A tyrosine flanked by an aspartate and a lysine marked the site, a stretch of β-sheet on a PepSY domain-containing protein from Sulfolobaceae. The binder was a nanobody (VHH), numbered sequentially along its chain rather than by an antibody scheme. All structures and binding outcomes were computed predictions, with no experiments behind them.

Target sequence: MDEEIKSITISTLKKLIGDFDINTLEIKFYQSFKDRYDIYGKFQNKDGVYEFAISVDKKGNIKRDHVNLITPRKVIDEIDKKVHSE

Starting nanobody: QVQLQESGGGLVQPGSSLRLSCAASGFTSGIPSMHWVRQAPGKGPEWVSSIIRSSDYTNYATSVKGRFSISRDNPSKTLYLQMNSLRPEDSAVYYCAASPSFLGPFFMDLVDYRGQGTQVTVSS

A model of the two together, with the target as the first chain:
Amino acid sequence: MDEEIKSITISTLKKLIGDFDINTLEIKFYQSFKDRYDIYGKFQNKDGVYEFAISVDKKGNIKRDHVNLITPRKVIDEIDKKVHSE
Amino acid sequence: QVQLQESGGGLVQPGSSLRLSCAASGFTSGIPSMHWVRQAPGKGPEWVSSIIRSSDYTNYATSVKGRFSISRDNPSKTLYLQMNSLRPEDSAVYYCAASPSFLGPFFMDLVDYRGQGTQVTVSS
């Protein structure tokens, strides 16, 4: 179950935004309907931290999506610099 | 037809608590997923929290996690938001909304039913 949702999520996100850091993928929760999955989570890539909501049918077709950058890389680097400098 | 009415807002000091309510009516089938969304002046809508029909799944925006608690009472068709440790940046008009999916607010086109909102103002 979790592996199927993870596989669908990775496949869908790659279609939507290209490569991302799979080790950062966090599926916060999902909802299974008869005809689809609605999946919510976060991931990172070179641009920063993203939040996503996707609706994907059981065959893998994307019905709806919302992928939004919530923490740009520059902000992450500024936070990391502060922590490392102290 | 479908009506949602928010209440419980007010003007409070930082660190205070408030409990928002949303009365729902007019649903012809079971009440679907429900949500709180807020909007501060000059800003776009911000999702706050969601809860599914069974109450088994809840979710919160990072900015409110640990401080806010969403709940619902299906017999009375009422949604609640318990807001603790309020901060000035929580000041906004709070709206409740309903959708078939707990992801409705994220799709921007599933929040067809919301009320007039209730104003929460947190100021020193």
């Amino acid at each position: 179950m979790d592996e199927e949702i993870k596989s669908i999520t990775i496949s869908t996100l790659k279609k939507l935004i290209g490569d991302f850091d799979i080790n950062t993928l966090e599926i916060k929760f999902y909802q299974s309907f008869k005809d689809r999955y609605d999946i919510y989570g976060k991931f990172q890539n070179k641009d920063g931290v993203y939040e996503f909501a996707i609706s994907v049918d059981k065959k893998g077709n994307i019905k709806r999506d919302h992928v939004n950058l919530i923490t740009p890389r520059k902000v992450i680097d500024e936070i990391d610099k502060k922590v490392h400098s102290e | 037809q479908v009506q949602l009415q928010e209440s419980g807002g007010g003007l409070v000091q930082p660190g205070s608590s408030l409990r928002l309510s949303c009365a729902a009516s007019g649903f012809t089938s079971g009440i679907p997923s429900m949500h709180w969304v807020r909007q501060a002046p000059g800003k776009g809508p911000e999702w706050v929290s969601s809860i599914i029909r069974s109450s088994d799944y809840t979710n919160y925006a990072t900015s409110v996690k640990g401080r806010f608690s969403i709940s619902r009472d299906n017999p009375s068709k009422t949604l609640y938001l318990q807001m603790n440790s309020l901060r000035p940046e929580d000041s906004a008009v709070y709206y409740c909304a309903a959708s078939p999916s707990f992801l409705g607010p994220f799709f921007m086109d599933l929040v067809d039913y919301r009320g007039q909102g209730t104003q929460v103002t947190v100021s020193s």

Each variant was made from the best design so far, called the reference, and compared with it.

## Variant 1

S101→Q and F102→Y added an amide and a phenolic hydroxyl to the binder's CDR3. The starting design had no reliable placement on the target, so the old residues' contacts were unknown. Predicted binding was weaker. The variant's placement was also uncertain, leaving no structural explanation.

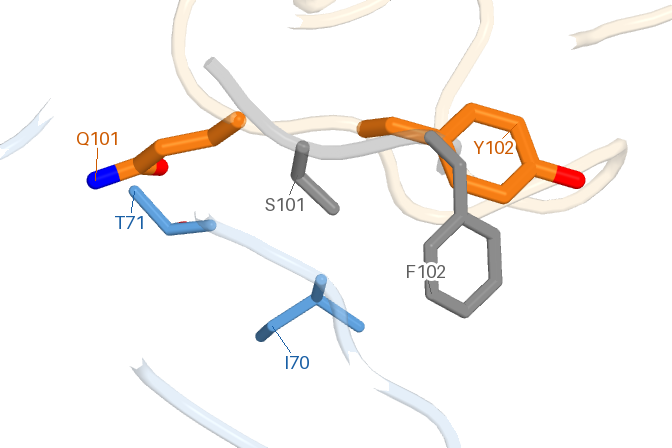
F102→Y and S101→Q near target I70 and T71, with old side chains gray, new ones orange and target residues blue. Here and below, any dashes link polar atoms that lie close in one sampled model; the text follows the consensus of the predictions, so the two can differ.

## Variant 2

F102→L, F106→N and L110→E took two aromatic rings out of CDR3 and added an acid, again at positions without known partners. The set was expected to hurt. No clear binding mode emerged, so the loss of hydrophobic surface was only a possible cause.

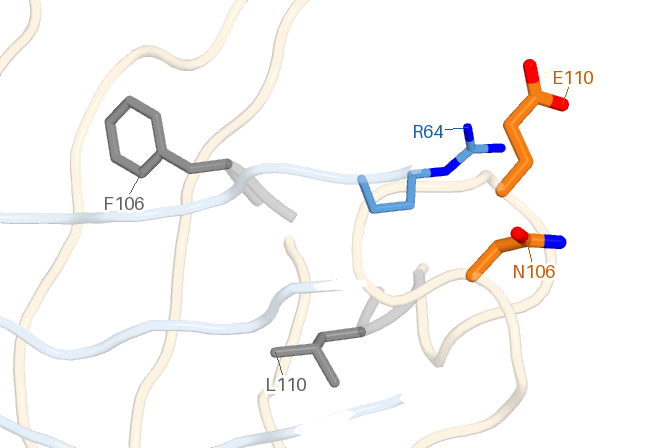
F106→N and L110→E with target R64.

## Variant 3

F102→G removed a CDR3 side chain, while D109→E lengthened an acidic one. Neither old residue had assignable contacts. The pair was computed to be unfavorable. Glycine may have loosened the loop, but the model was too uncertain to tell.

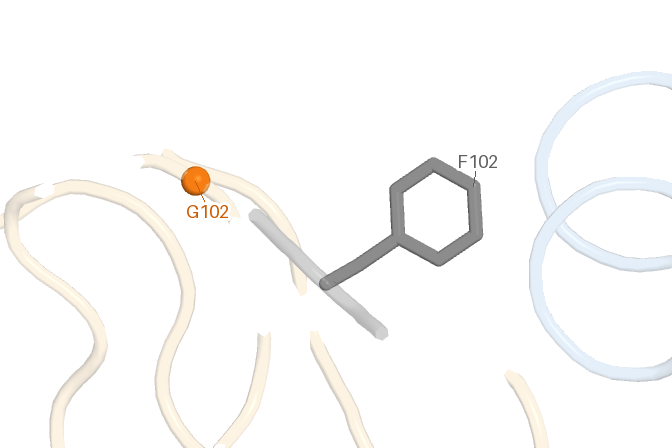
F102→G, with no target residue near enough to draw.

## Variant 4

L103→K, F106→H and F107→Y made three hydrophobic CDR3 positions, whose partners were unknown, more polar. Predicted binding weakened. The complex remained poorly defined, and the three effects could not be separated.

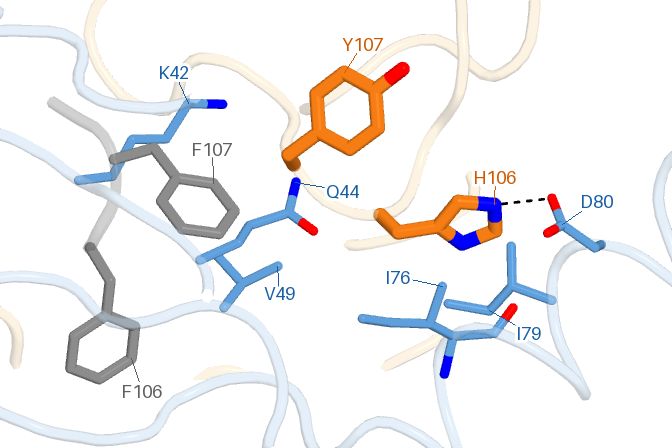
F107→Y and F106→H with target K42, Q44, V49, I76, I79 and D80.

## Variant 5

S101→Y, F106→M and F107→L moved aromatic bulk earlier in CDR3, still without old contacts for comparison. This rearrangement was expected to hurt binding. It produced no trustworthy interface to interpret, and the starting design remained the reference.

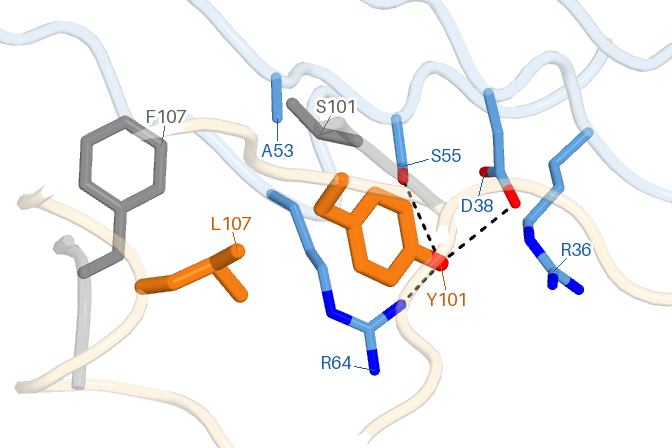
S101→Y and F107→L with target R36, D38, A53, S55 and R64.

## Variant 6

I31→L in CDR1 came with P100→K and P105→R, which exchanged two CDR3 prolines for basic residues. None of the old residues had a defined partner. Predicted binding was far stronger, and the variant became the reference.

The nanobody now settled on the sheet. Binder K100 made a backbone hydrogen bond to target Q31, and binder R105 formed a salt bridge with target E51, while binder L31 made no consistent contact. Proline restricts the backbone and lacks an amide hydrogen, so removing it may have let CDR3 fit the strands, with the charge pair adding support. No single replacement could be credited.

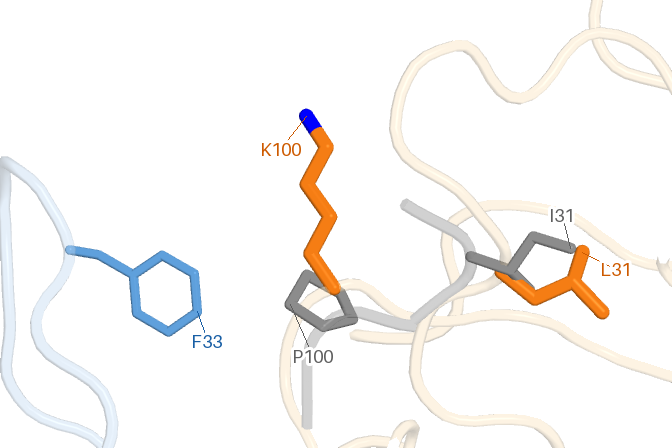
P100→K and I31→L with target F33.

## Variant 7

L103→W enlarged a CDR3 leucine that rested against target D38 and A53, and R105→K replaced the arginine paired with target E51. The combination was computed to be strongly unfavorable, and the binder could no longer be placed reliably. Tryptophan may have been too large for the space, or lysine a poor substitute for arginine's longer reach and broader charged group.

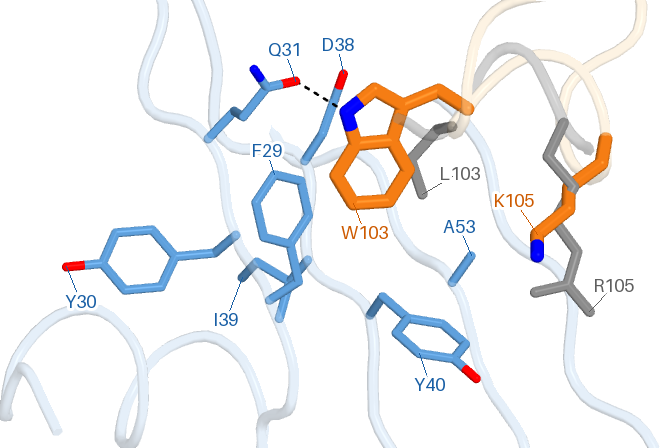
L103→W and R105→K with target F29, Y30, Q31, D38, I39, Y40 and A53.

## Variant 8

L31→I restored isoleucine at a CDR1 position with no lasting contact, and D109→E extended the CDR3 acid that formed a salt bridge with target R64. The pair was expected to help, and both replacements were carried forward.

Binder E109 kept the bridge. Elsewhere, binder F107 gained contact with target A53, and binder Y57 in CDR2 met target F29 while losing its hydrogen bond and packing with target Y40. The longer acid may have given the loop room to settle, although its effect was not isolated.

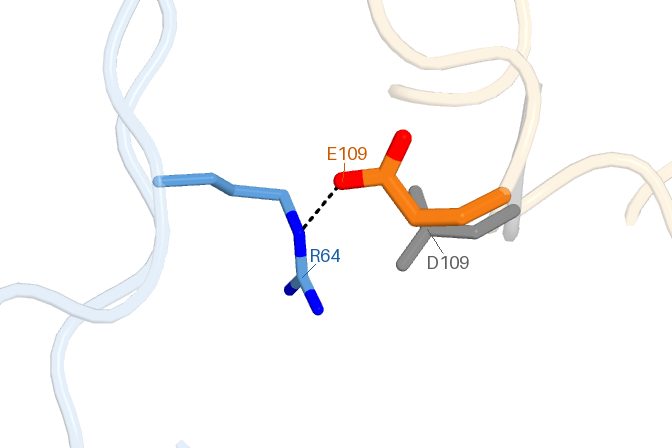
D109→E with target R64.

## Variant 9

P32→A replaced a CDR1 proline that had no persistent contact with the target. Predicted binding was stronger, making this the new reference.

Binder A32 only grazed target Q31. However, binder Y57 regained its hydrogen bond and packing with target Y40, while binder F102 lost contact with target I39. The benefit was probably indirect, with a less constrained CDR1 letting the neighboring loops adjust.

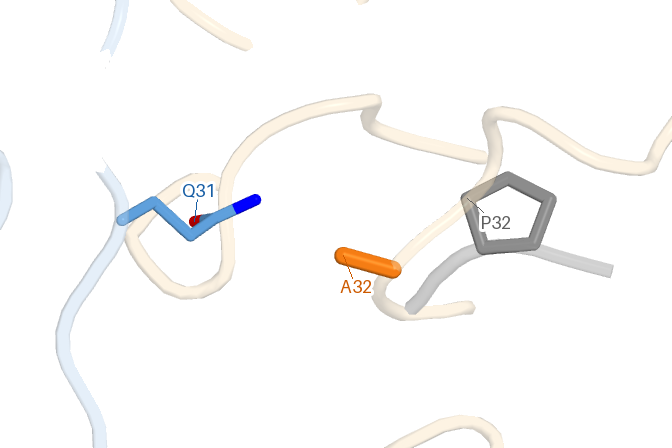
P32→A with target Q31.

## Variant 10

L103→V shortened the CDR3 side chain lying against target D38 and A53. The replacement was expected to hurt greatly. Valine still touched both residues and also reached target Y40, so the contacts alone did not explain the result. Because valine branches next to the backbone, it may have filled the space poorly or strained the loop.

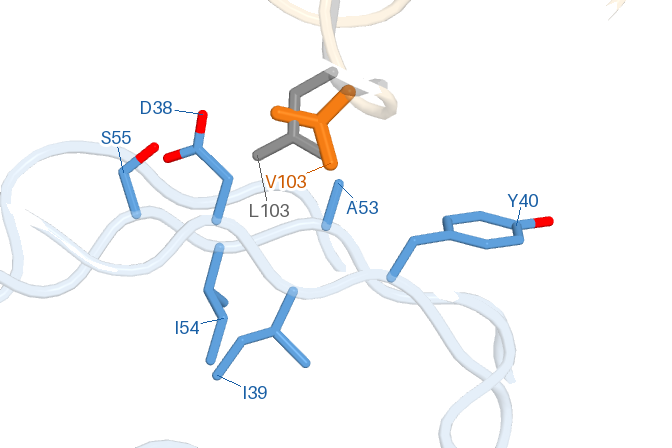
L103→V with target D38, I39, Y40, A53, I54 and S55.

## Variant 11

R53→L changed a CDR2 residue with no regular partner. In CDR3, E109→D shortened the acid paired with target R64, and L110→Y replaced a leucine that leaned on the same arginine. Predicted binding was essentially unchanged, and the reference was kept.

Binder L53 stayed uninvolved and D109 held the salt bridge. Binder Y110 spread across target R36, S55 and R64 and hydrogen-bonded to S55, but binder Y57 lost its hold on target Y40. These gains and losses may have cancelled.

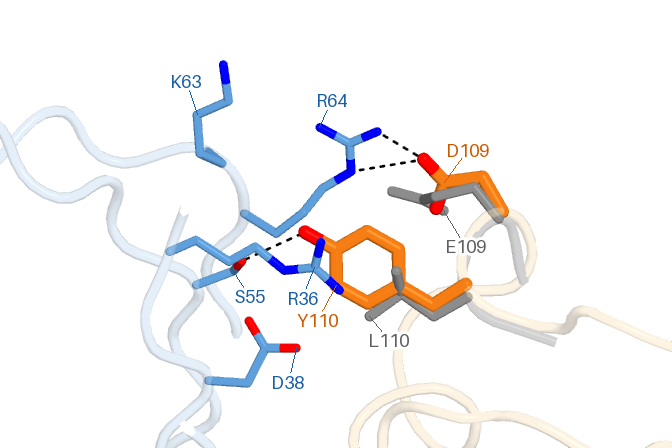
L110→Y and E109→D with target R36, D38, S55, K63 and R64.

## Variant 12

F106→Y added a hydroxyl to the CDR3 ring seated among target Y40, E51, A53 and H66. It came with E109→D and L110→Y, both at positions contacting target R64. Together they were computed to be unfavorable.

Binder Y106 kept the ring's neighbors and hydrogen-bonded to target E51, while binder D109 and Y110 behaved as in variant 11. Binder Y57 again let go of target Y40, and this time binder R105 also lost its salt bridge to target E51. The new hydroxyl may have competed with the arginine for that carboxylate.

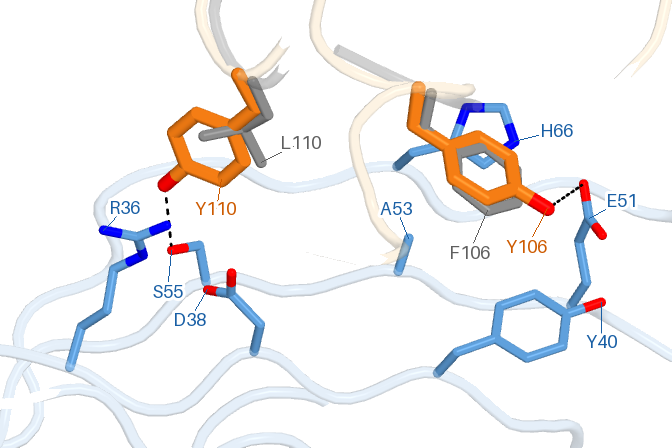
F106→Y and L110→Y with target R36, D38, Y40, E51, A53, S55 and H66.

## Variant 13

S101→K put a long, basic side chain in place of the CDR3 serine that touched target F33 and hydrogen-bonded to target D38. Predicted binding was much weaker, and no dependable binding mode remained. Although lysine could in principle pair with the aspartate, it probably did not fit where serine's short hydroxyl did. Repulsion from target R36 was another possibility.

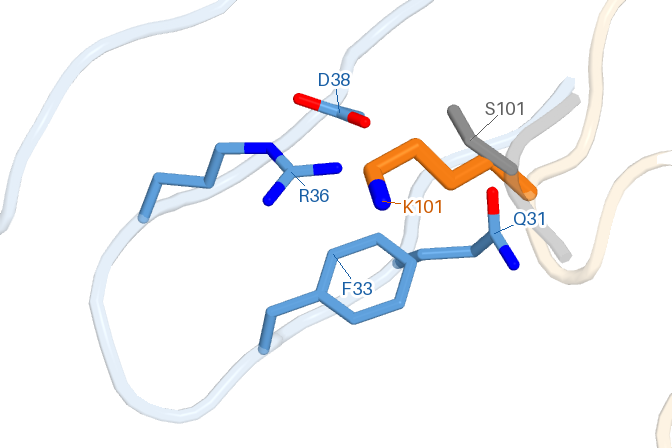
S101→K with target Q31, F33, R36 and D38.

## Variant 14

F102→Y, L103→Y and F106→T altered the hydrophobic middle of CDR3. Binder F102 had lain along target F29, Y30 and Q31, with a backbone hydrogen bond to Q31. Binder L103 had covered target D38 and A53, and binder F106 had met target Y40, E51, A53 and H66.

The set was expected to hurt severely, and the model lost its defined interface. Crowding at binder position 103 and loss of the ring at 106 were plausible causes, though neither was tested alone.

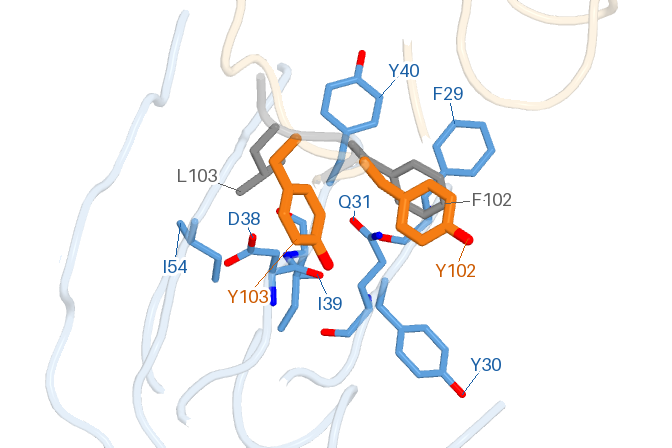
L103→Y and F102→Y with target F29, Y30, Q31, D38, I39, Y40 and I54.

## Variant 15

F106→H placed a smaller, more polar ring where phenylalanine contacted target Y40, E51, A53 and H66. The result was weaker predicted binding. Histidine lost the contact with target E51 but kept the others, which suggested that this patch was better covered by a larger, nonpolar ring.

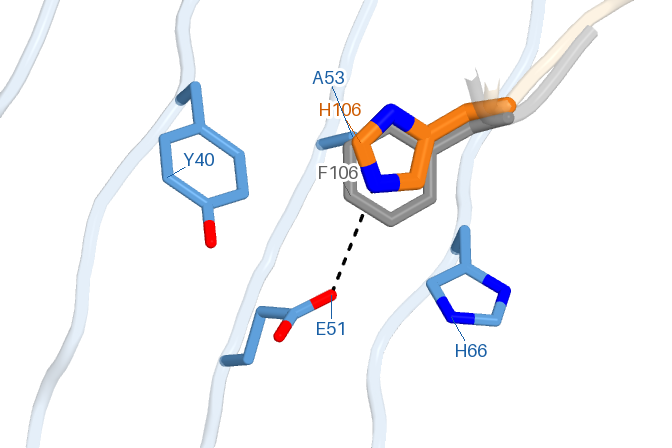
F106→H with target Y40, E51, A53 and H66.

## Variant 16

A32→S, F106→Y and L110→Y each introduced a hydroxyl. The alanine had brushed target Q31, the phenylalanine had occupied the patch around target A53, and the leucine had touched target R64. The combination was computed to be unfavorable.

New hydrogen bonds ran from binder S32 to target Q31, from binder Y106 to target E51, and from binder Y110 to target R36 and S55. Binder F102 also regained target I39. As in variant 12, however, binder R105 parted from target E51 and binder Y57 from target Y40. The added bonds apparently did not repay those losses.

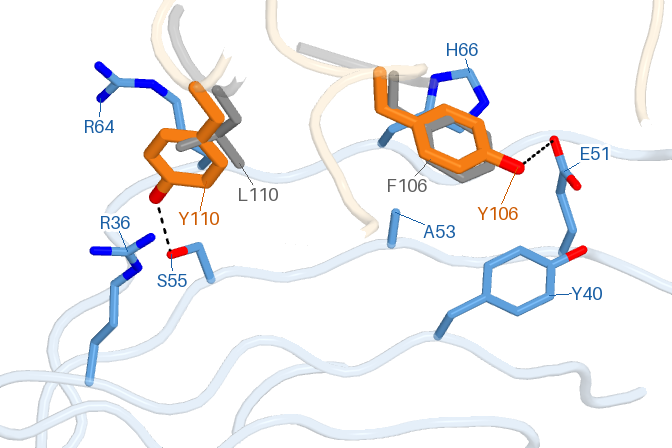
F106→Y and L110→Y with target R36, Y40, E51, A53, S55, R64 and H66.

## Variant 17

F106→P exchanged the aromatic ring facing target Y40, E51, A53 and H66 for a proline. Predicted binding fell sharply, and the binder's position became uncertain. Proline probably both removed the packing surface and distorted the CDR3 backbone.

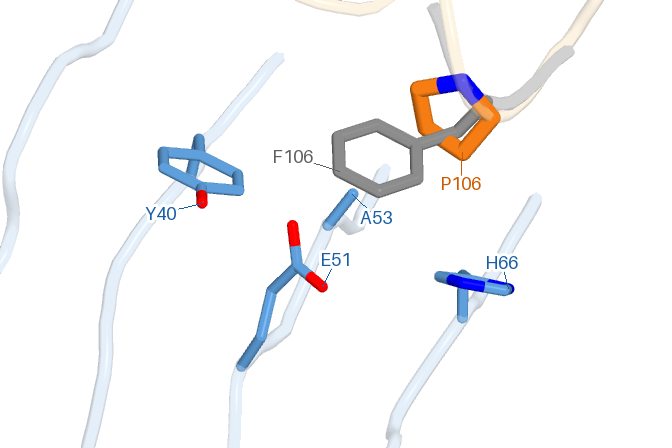
F106→P with target Y40, E51, A53 and H66.

## The resulting design

Variant 9 was the best overall, differing from the start by P32→A, P100→K, P105→R and D109→E. Its predicted binding was far stronger than the start's, and its interface was modelled with moderate confidence.

Final nanobody: QVQLQESGGGLVQPGSSLRLSCAASGFTSGIASMHWVRQAPGKGPEWVSSIIRSSDYTNYATSVKGRFSISRDNPSKTLYLQMNSLRPEDSAVYYCAASKSFLGRFFMELVDYRGQGTQVTVSS

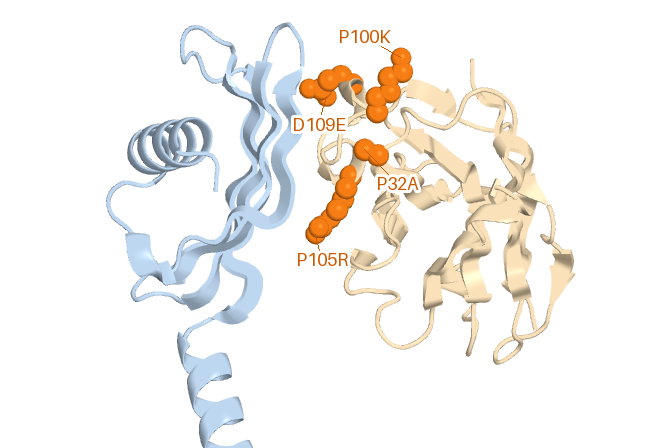
The whole final complex, with the target pale blue, the binder pale orange and side chains that differ from the start as orange spheres.

## What the predictions favored

The predictions favored a CDR3 that laid hydrophobic side chains across the sheet. Binder F102 followed target F29 to Q31, L103 covered target D38 and A53, F106 sat among target Y40, E51, A53 and H66, and F107 reached target A53 and R64 to H66. Single replacements supported leucine over valine at binder position 103, and phenylalanine over histidine or proline at 106.

Polar contacts surrounded this core. The favored binder had a small serine at 101 for target D38, arginine at 105 for target E51, and an acid at 109 for target R64, with backbone hydrogen bonds from positions 100 and 102 to target Q31. Binder L110 also rested on target R64, and binder Y57 engaged target F29 and Y40.

The binder features to avoid were proline at 32 or 106, valine at 103 and lysine at 101. Evidence from combined replacements also argued against prolines at 100 and 105, large aromatics at 103 and tyrosine at 106. Extra hydrogen bonds brought no predicted gain when existing contacts with target E51 or Y40 were lost alongside them.